Minibinder interface with a Spirochaetales ArsR-type protein

The starting design was a 66-residue minibinder that laid two helices against a mostly helical surface of an HTH arsR-type domain-containing protein from Spirochaetales. All structures and effects described here came from computation, and none from experiment.

Target (possibly one domain of the protein): MSDLNTFFNLASDETRLRLIILLSQEELCVCQLCGILNLSQPKVSKHLAKLRAAEYVKTKQKGKFIFYSLNIKNTIITNMIKDIFLHLKEYPSLKEDNNRLAIKDTFLTMCTCNTNF

Starting binder: NEEEKSELIFRIKFRKRMASWNIEELRELEKAGKKEDRKEIAYLKRAIKYLKKKIKKLIKELKKLQ

Computed backbone of the complex, before any changes:
């Protein structure tokens, strides 16, 4: 019961819902998330911290980048996420976010993870 | 390993559905032939290509489990 309440509370925010949907499909770093969502890094990082505190995302370091992926095991929640994907056409902003995965690597050069070289 | 197969099958299904929606939208924009749609047409083509590449990769992974 509290697991469901926690998820719904977190997912009620538009930015966190967009993050959940993207990260359920691919591992992405902060720069890629910022570029895909067209949002500032402080805003994206704030919402990632909330998802990480609930253990809904996990991290893996690959070279100089930290990649995020979804870490949700509750089957009710994962089935709802799958249902959202099957109806993504009805949610243009989510569909657009997922289409921008095609250009995700173009955002790596704009990442603040890079020093001022 | 049935969970891994089921997850791969869903990921393939989703990407095929996304590609279908993008292909339908692309066809409508091409029929209209408006100059202001040129960037969106190129973007849709790129998204469709990416989805097809991911589908091929996922199908290969699924076959390895069978």
């Amino acid at each position: 019961m509290s697991d469901l309440n926690t998820f719904f509370n977190l997912a009620s925010d538009e930015t966190r819902l967009r993050l959940i949907i993207l990260l359920s499909q691919e591992e992405l770093c902060v720069c890629q998330l910022c570029g895909i969502l067209n949002l500032s890094q402080p805003k994206v990082s704030k919402h990632l911290a909330k998802l990480r505190a609930a253990e809904y995302v996990k991290t893996k370091q690959k070279g100089k980048f930290i990649f995020y992926s979804l870490n949700i095991k509750n089957t009710i929640i994962t089935n709802m996420i799958k249902d959202i994907f099957l109806h993504l056409k009805e949610y243009p902003s989510l569909k657009e976010d997922n289409n921008r995965l095609a250009i995700k690597d173009t955002f790596l050069t704009m990442c603040t993870c890079n020093t001022n070289f | 390993n049935e969970e891994e197969k089921s997850e791969l099958i869903f990921r393939i299904k989703f990407r095929k559905r996304m590609a279908s929606w993008n292909i339908e939208e692309l066809r409508e924009l091409e029929k209209a032939g408006k100059k202001e749609d040129r960037k969106e047409i190129a973007y849709l083509k790129r998204a469709i290509k990416y989805l097809k590449k991911k589908i091929k990769k996922l199908i290969k992974e699924l076959k390895k489990l069978q």

On the binder's first helix, F10, F14, M18 and W21 covered a patch that included the target's F85, L86 and L88, while E7, E24 and E25 paired with target lysines. The second helix ran along target residues 96 to 103 and reached the loop residue E26. Edits below are always to the binder.

Round 1. F14Y and R15K altered neighbours on the first helix. F14 had packed against the target's Q25, F85 and L88, and R15 had hydrogen-bonded to Q25. As a result of the edits, much predicted affinity was lost. K15 kept the hydrogen bond, but Y14 retained only F85. The added hydroxyl may have suited this largely nonpolar site poorly, though the two edits were not separated.

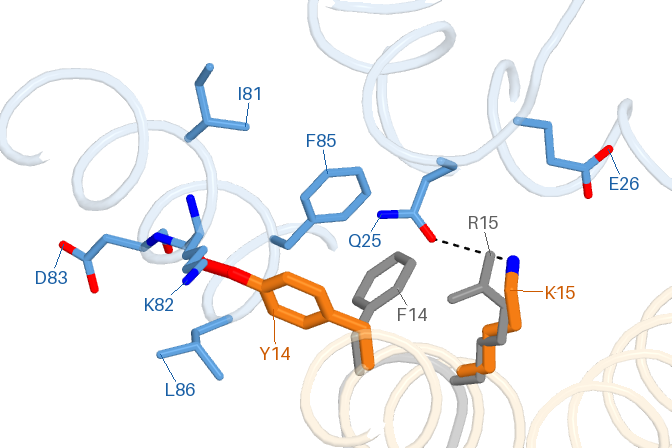
F14Y and R15K near target Q25, F85 and L86, with old side chains gray, new ones orange and target residues blue. In every panel, a dashed line is a polar contact in that particular model; the text counts only contacts that most of the models share.

Round 2. R11E replaced an arginine that grazed the target's S24 and Q25, and K54L replaced the salt-bridge partner of target E26. In comparison to the working design, this binder showed a large loss of predicted affinity. It had no reliable pose from which to read contacts. Removing two positive charges and adding a negative one may have been unfavorable around E26.

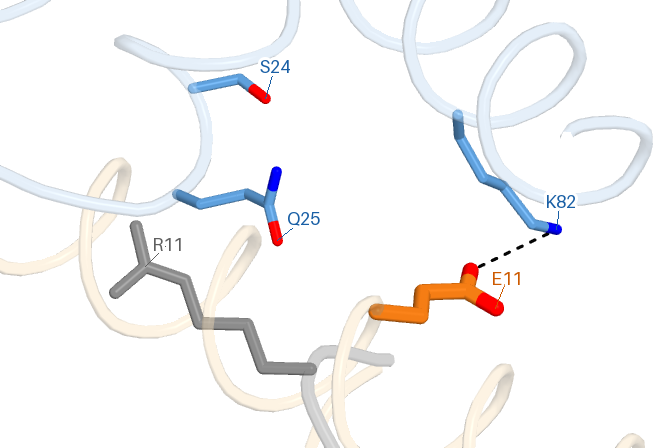
R11E with target S24, Q25 and K82.

Round 3. M18F changed a residue lying against the target's K95, N98 and N99, and K39A one with no lasting target contact. After these edits, the binder was predicted to gain affinity over the working design. F18 kept all three contacts and added L88, while A39 stayed out of the interface. The rigid ring probably filled the space better than methionine, although it was not tested alone. Binder W21 lost its contact with K95, and binder E24 its salt bridge with K89. Both edits were carried forward.

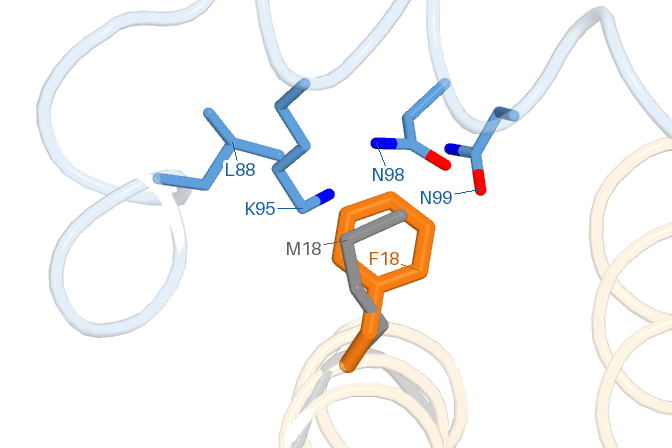
M18F among target L88, K95, N98 and N99.

Round 4. F10R and F14L replaced two aromatics, the first resting on target K82 and L86, the second on Q25, F85 and L88. As a result, predicted affinity fell sharply. No dependable pose emerged. A charge beside K82 and a smaller side chain at position 14 could each have undermined the hydrophobic packing.

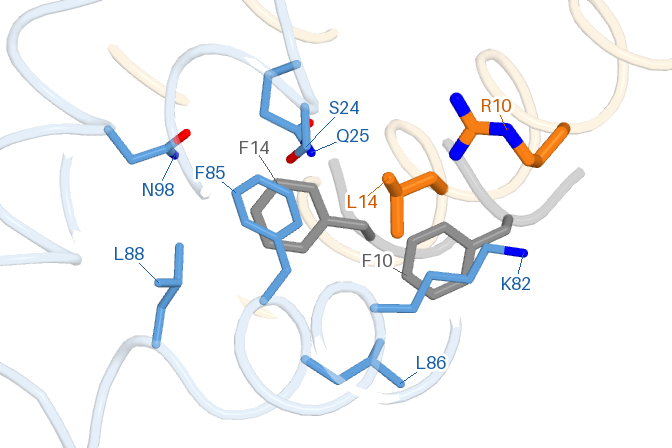
F10R and F14L with target Q25, K82, F85, L86 and L88.

Round 5. E40R and Y43L lay on the second helix. E40 had no regular target contact, while Y43 packed against the target's E96 and N99 and hydrogen-bonded to E96 and the R100 backbone. In comparison to the working design, the edited binder showed a gain in predicted affinity. L43 gave up the hydrogen bonds and nestled against N99, R100 and I103. R40 formed a salt bridge with E96, though close to the like charge of K95. Either the nonpolar fit or the new ion pair may have helped, and both edits entered the working design.

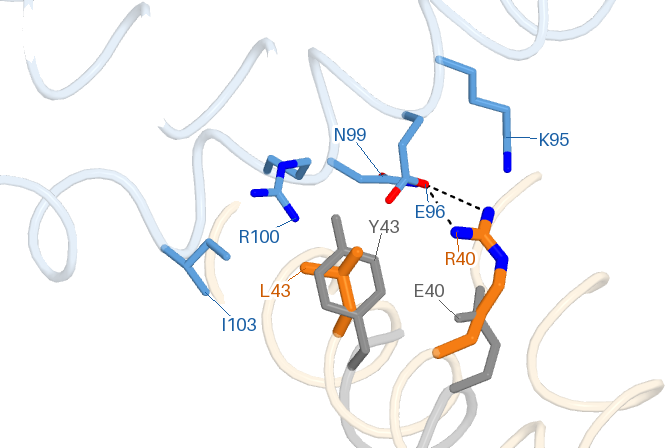
E40R and Y43L with target K95, E96, N99, R100 and I103.

Round 6. R46A shortened a side chain that leaned on target I103, and K56R changed one away from the interface. After the edits, predicted affinity was about level with the working design, which was kept. A46 only brushed A102 and R56 found no partner, suggesting that the contact between R46 and I103 contributed little.

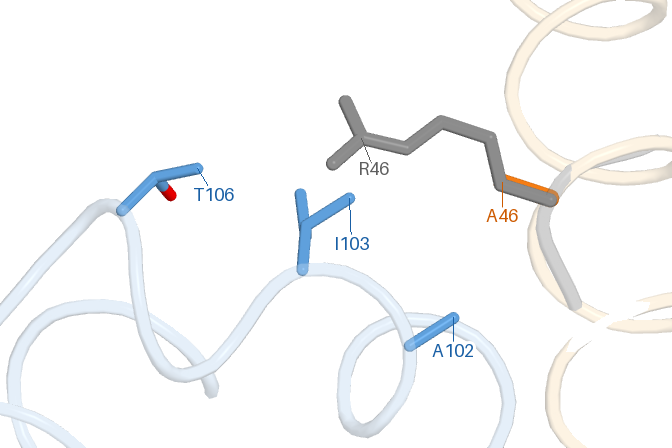
R46A near target A102, I103 and T106.

Round 7. K49R and I59T changed second-helix residues that made no consistent contact with the target. As a result, predicted affinity was neither appreciably gained nor lost, and neither edit was kept. The new side chains also stayed clear of the target, which probably explains the outcome.

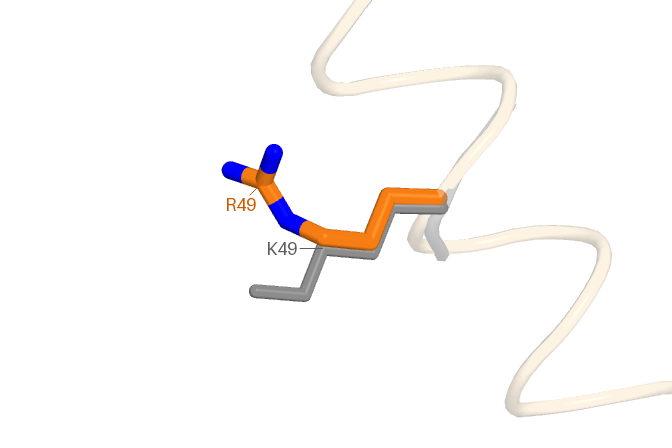
K49R, with no target residue near enough to be drawn.

Round 8. R15H replaced a hydrogen-bond partner of target Q25, and L43K replaced the leucine against N99, R100 and I103. In comparison to the working design, this binder showed a large loss of computed affinity. H15 still bonded to Q25, but K43 held no stable contact. Binder R46 and Y50 lost their packing on I103 and E26, respectively, while binder K54 gained a hydrogen bond to the Q25 backbone. Lysine was plausibly a poor match for nonpolar I103 and positive R100, though H15 may have shared the cost.

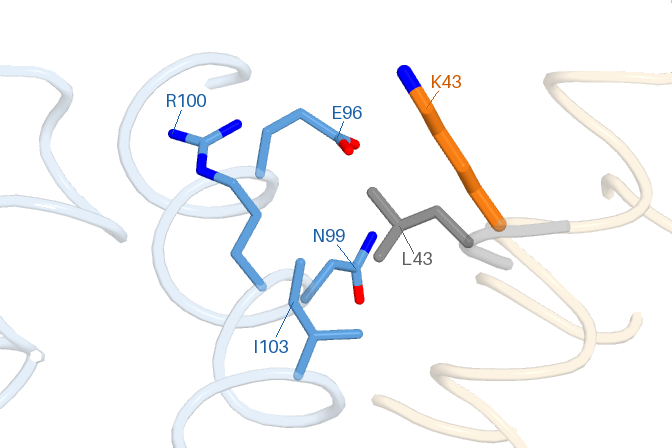
L43K with target E96, N99, R100 and I103.

Round 9. R46A, at the residue touching target I103, was paired with I59T, outside the interface. After these edits, the binder was expected to roughly match the working design, which stayed unchanged. A46 skimmed A102 and T59 reached nothing on the target, consistent with rounds 6 and 7.

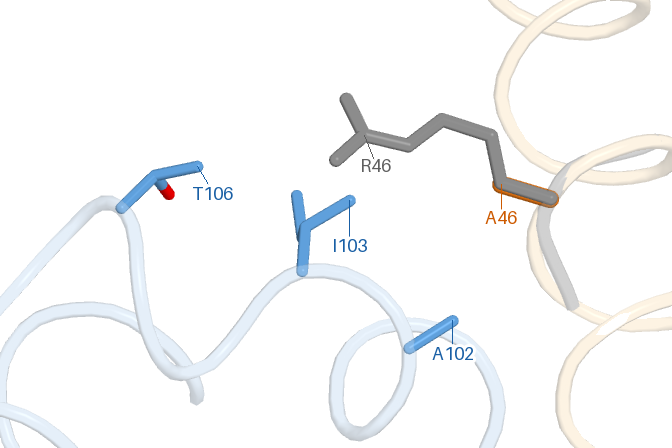
R46A beside target A102, I103 and T106.

Round 10. R17S changed a residue hydrogen-bonded to the backbone of target L86, and R40Y changed the arginine that paired with E96 near K95. As a result, predicted affinity barely moved, and the edits were dropped. S17 lost the contact and Y40 merely grazed K95. Both polar interactions therefore looked dispensable, although relief of repulsion from K95 may have offset their loss. This pointed tentatively to L43 as the source of the gain in round 5.

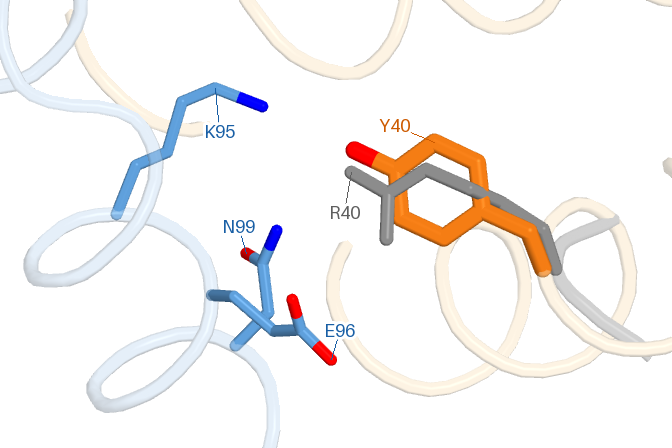
R40Y near target K95, E96 and N99.

Round 11. S6A, at a position with no persistent target contact, accompanied R46A, at the residue against target I103. In comparison to the working design, the binder showed essentially no change in predicted affinity and was not adopted. A6 remained off the interface and A46 hardly reached A102, so both positions appeared to tolerate alanine.

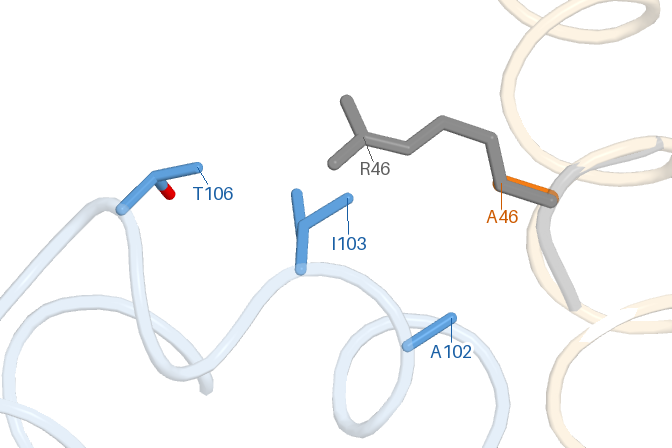
R46A with target A102, I103 and T106.

Round 12. S20G changed a residue that did not engage the target, and R46A removed the side chain resting on target I103. After the edits, modelled affinity was near parity with the working design, which was retained. G20 made no contact and A46 only a glancing one with A102. Glycine tends to weaken helices, but no cost was apparent here.

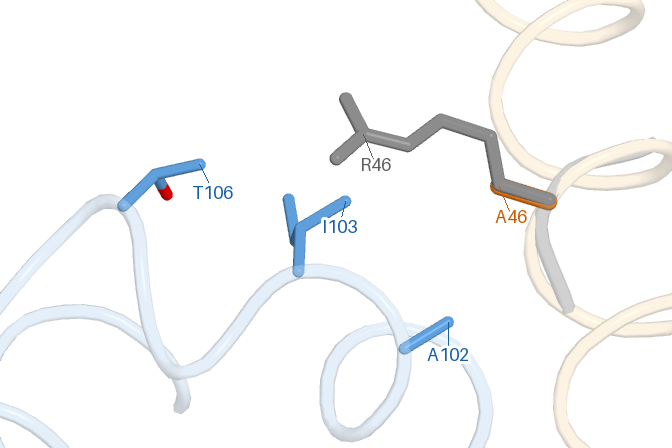
R46A alongside target A102, I103 and T106.

Round 13. R15Y and N22A replaced residues that hydrogen-bonded to the target, R15 to Q25 and N22 to K95 and N99. As a result, a great deal of predicted affinity was lost. The binder adopted a different pose, with Y15 against target F8 and S12 and bonded to the F8 backbone, and A22 just touching M80. The original hydrogen bonds may have helped to fix the binder at its site.

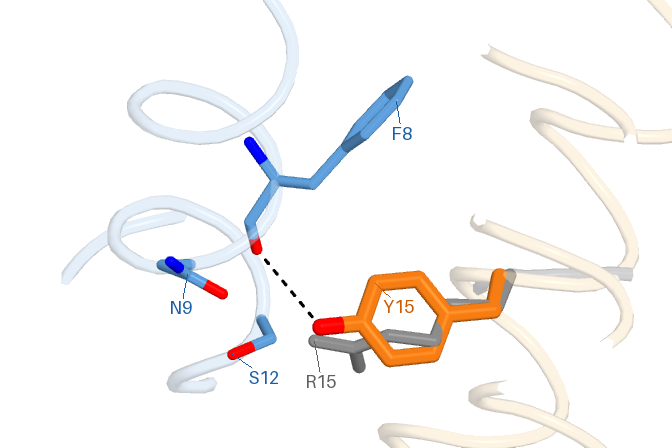
R15Y near target F8, N9 and S12, with the old binder laid onto the new pose.

Round 14. F18W enlarged the ring against target L88, K95, N98 and N99, and L43M changed the residue against N99, R100 and I103. In comparison to the working design, this binder showed a loss of predicted affinity. W18 kept L88 and N98 and hydrogen-bonded to N99, but lost K95. M43 lost N99, and binder Y50 no longer packed on E26. Both sites may be sensitive to shape as well as hydrophobicity.

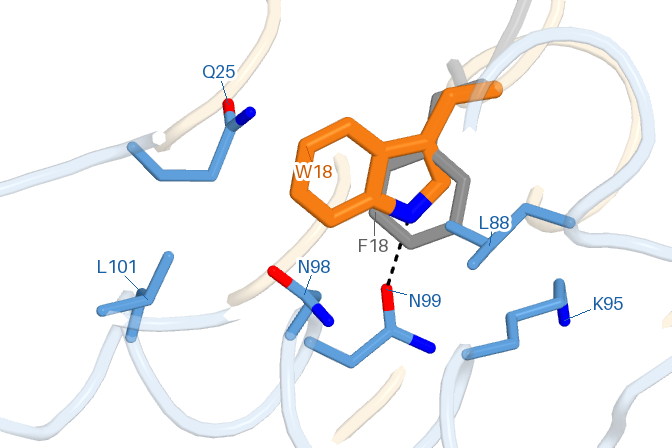
F18W among target L88, K95, N98 and N99.

Round 15. N22E changed the residue hydrogen-bonded to target K95 and N99, and A47G removed a methyl group packed on N99. After the edits, the binder was predicted to lose affinity relative to the working design. E22 bonded only to N99, and G47 scarcely touched A102. Binder L43 and Y50 lost packing on R100 and E26, respectively, while binder F14 gained N98 and binder K54 approached the like-charged K104. The second helix may have shifted without the support of A47.

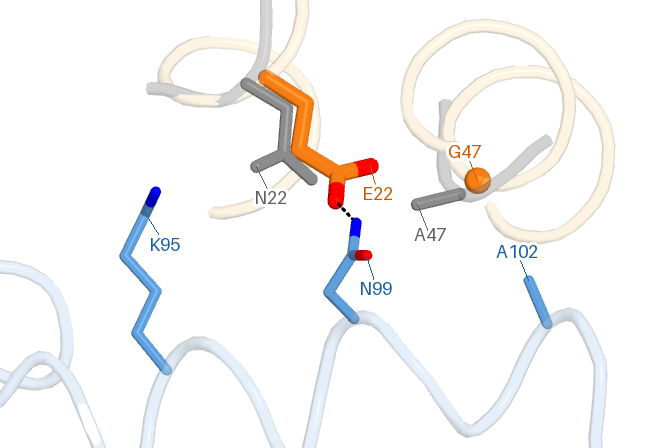
N22E and A47G with target K95, N99 and A102.

Round 16. R15W replaced the arginine bonded to target Q25, and F18I replaced the ring against L88, K95, N98 and N99. As a result, predicted affinity dropped steeply. The pose was too uncertain to assign contacts. A bulky indole may not have fitted beside Q25, and branched isoleucine may have filled the phenylalanine's space poorly.

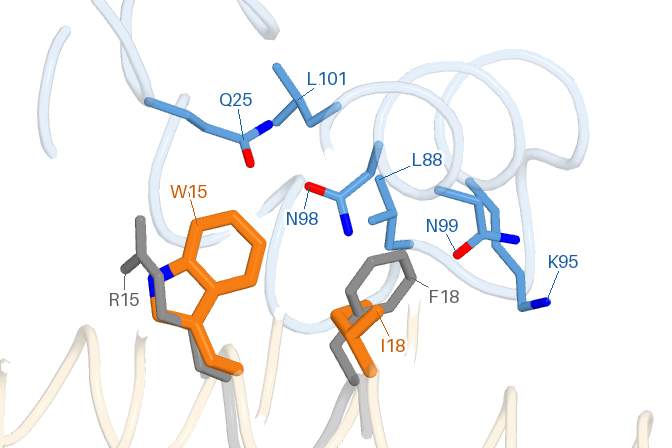
R15W and F18I with target Q25, L88, K95, N98 and N99.

The best design overall was the one from round 5, carrying M18F, K39A, E40R and Y43L. Its predicted affinity was far above that of the start, and its interface was modelled with confidence, with the salt bridge from binder E24 to target K89 present again.

Final binder: NEEEKSELIFRIKFRKRFASWNIEELRELEKAGKKEDRARIALLKRAIKYLKKKIKKLIKELKKLQ

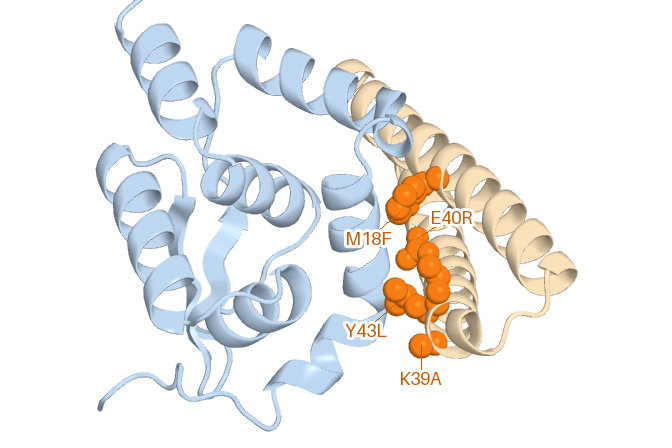
The final complex, with the target pale blue, the binder pale orange and side chains differing from the start as orange spheres.

Because edits came in pairs, the preferences at single positions are inferences. On the first helix, the predictions favored phenylalanines at binder positions 10, 14 and 18, covering the target's F85, L86 and L88 and reaching N98 and N99. On the second, they favored leucine at 43 against N99, R100 and I103, with alanine at 47. Around this packing, they favored keeping binder R15 at Q25, N22 at K95 and N99, and K54 at E26. Every design that replaced R15 fared far worse, even when the hydrogen bond survived. Binder E7, W21, E24, E25 and Y50 also made contacts but were never varied.

Binder positions 17, 40 and 46 tolerated the loss of their contacts, as 6, 20, 49, 56 and 59 tolerated changes outside the interface. The predictions disfavored designs that put positive charge at 10 or 43, reshaped the rings at 14 or 18, placed glycine at 47, or removed the positive charges at 11 and 54 together.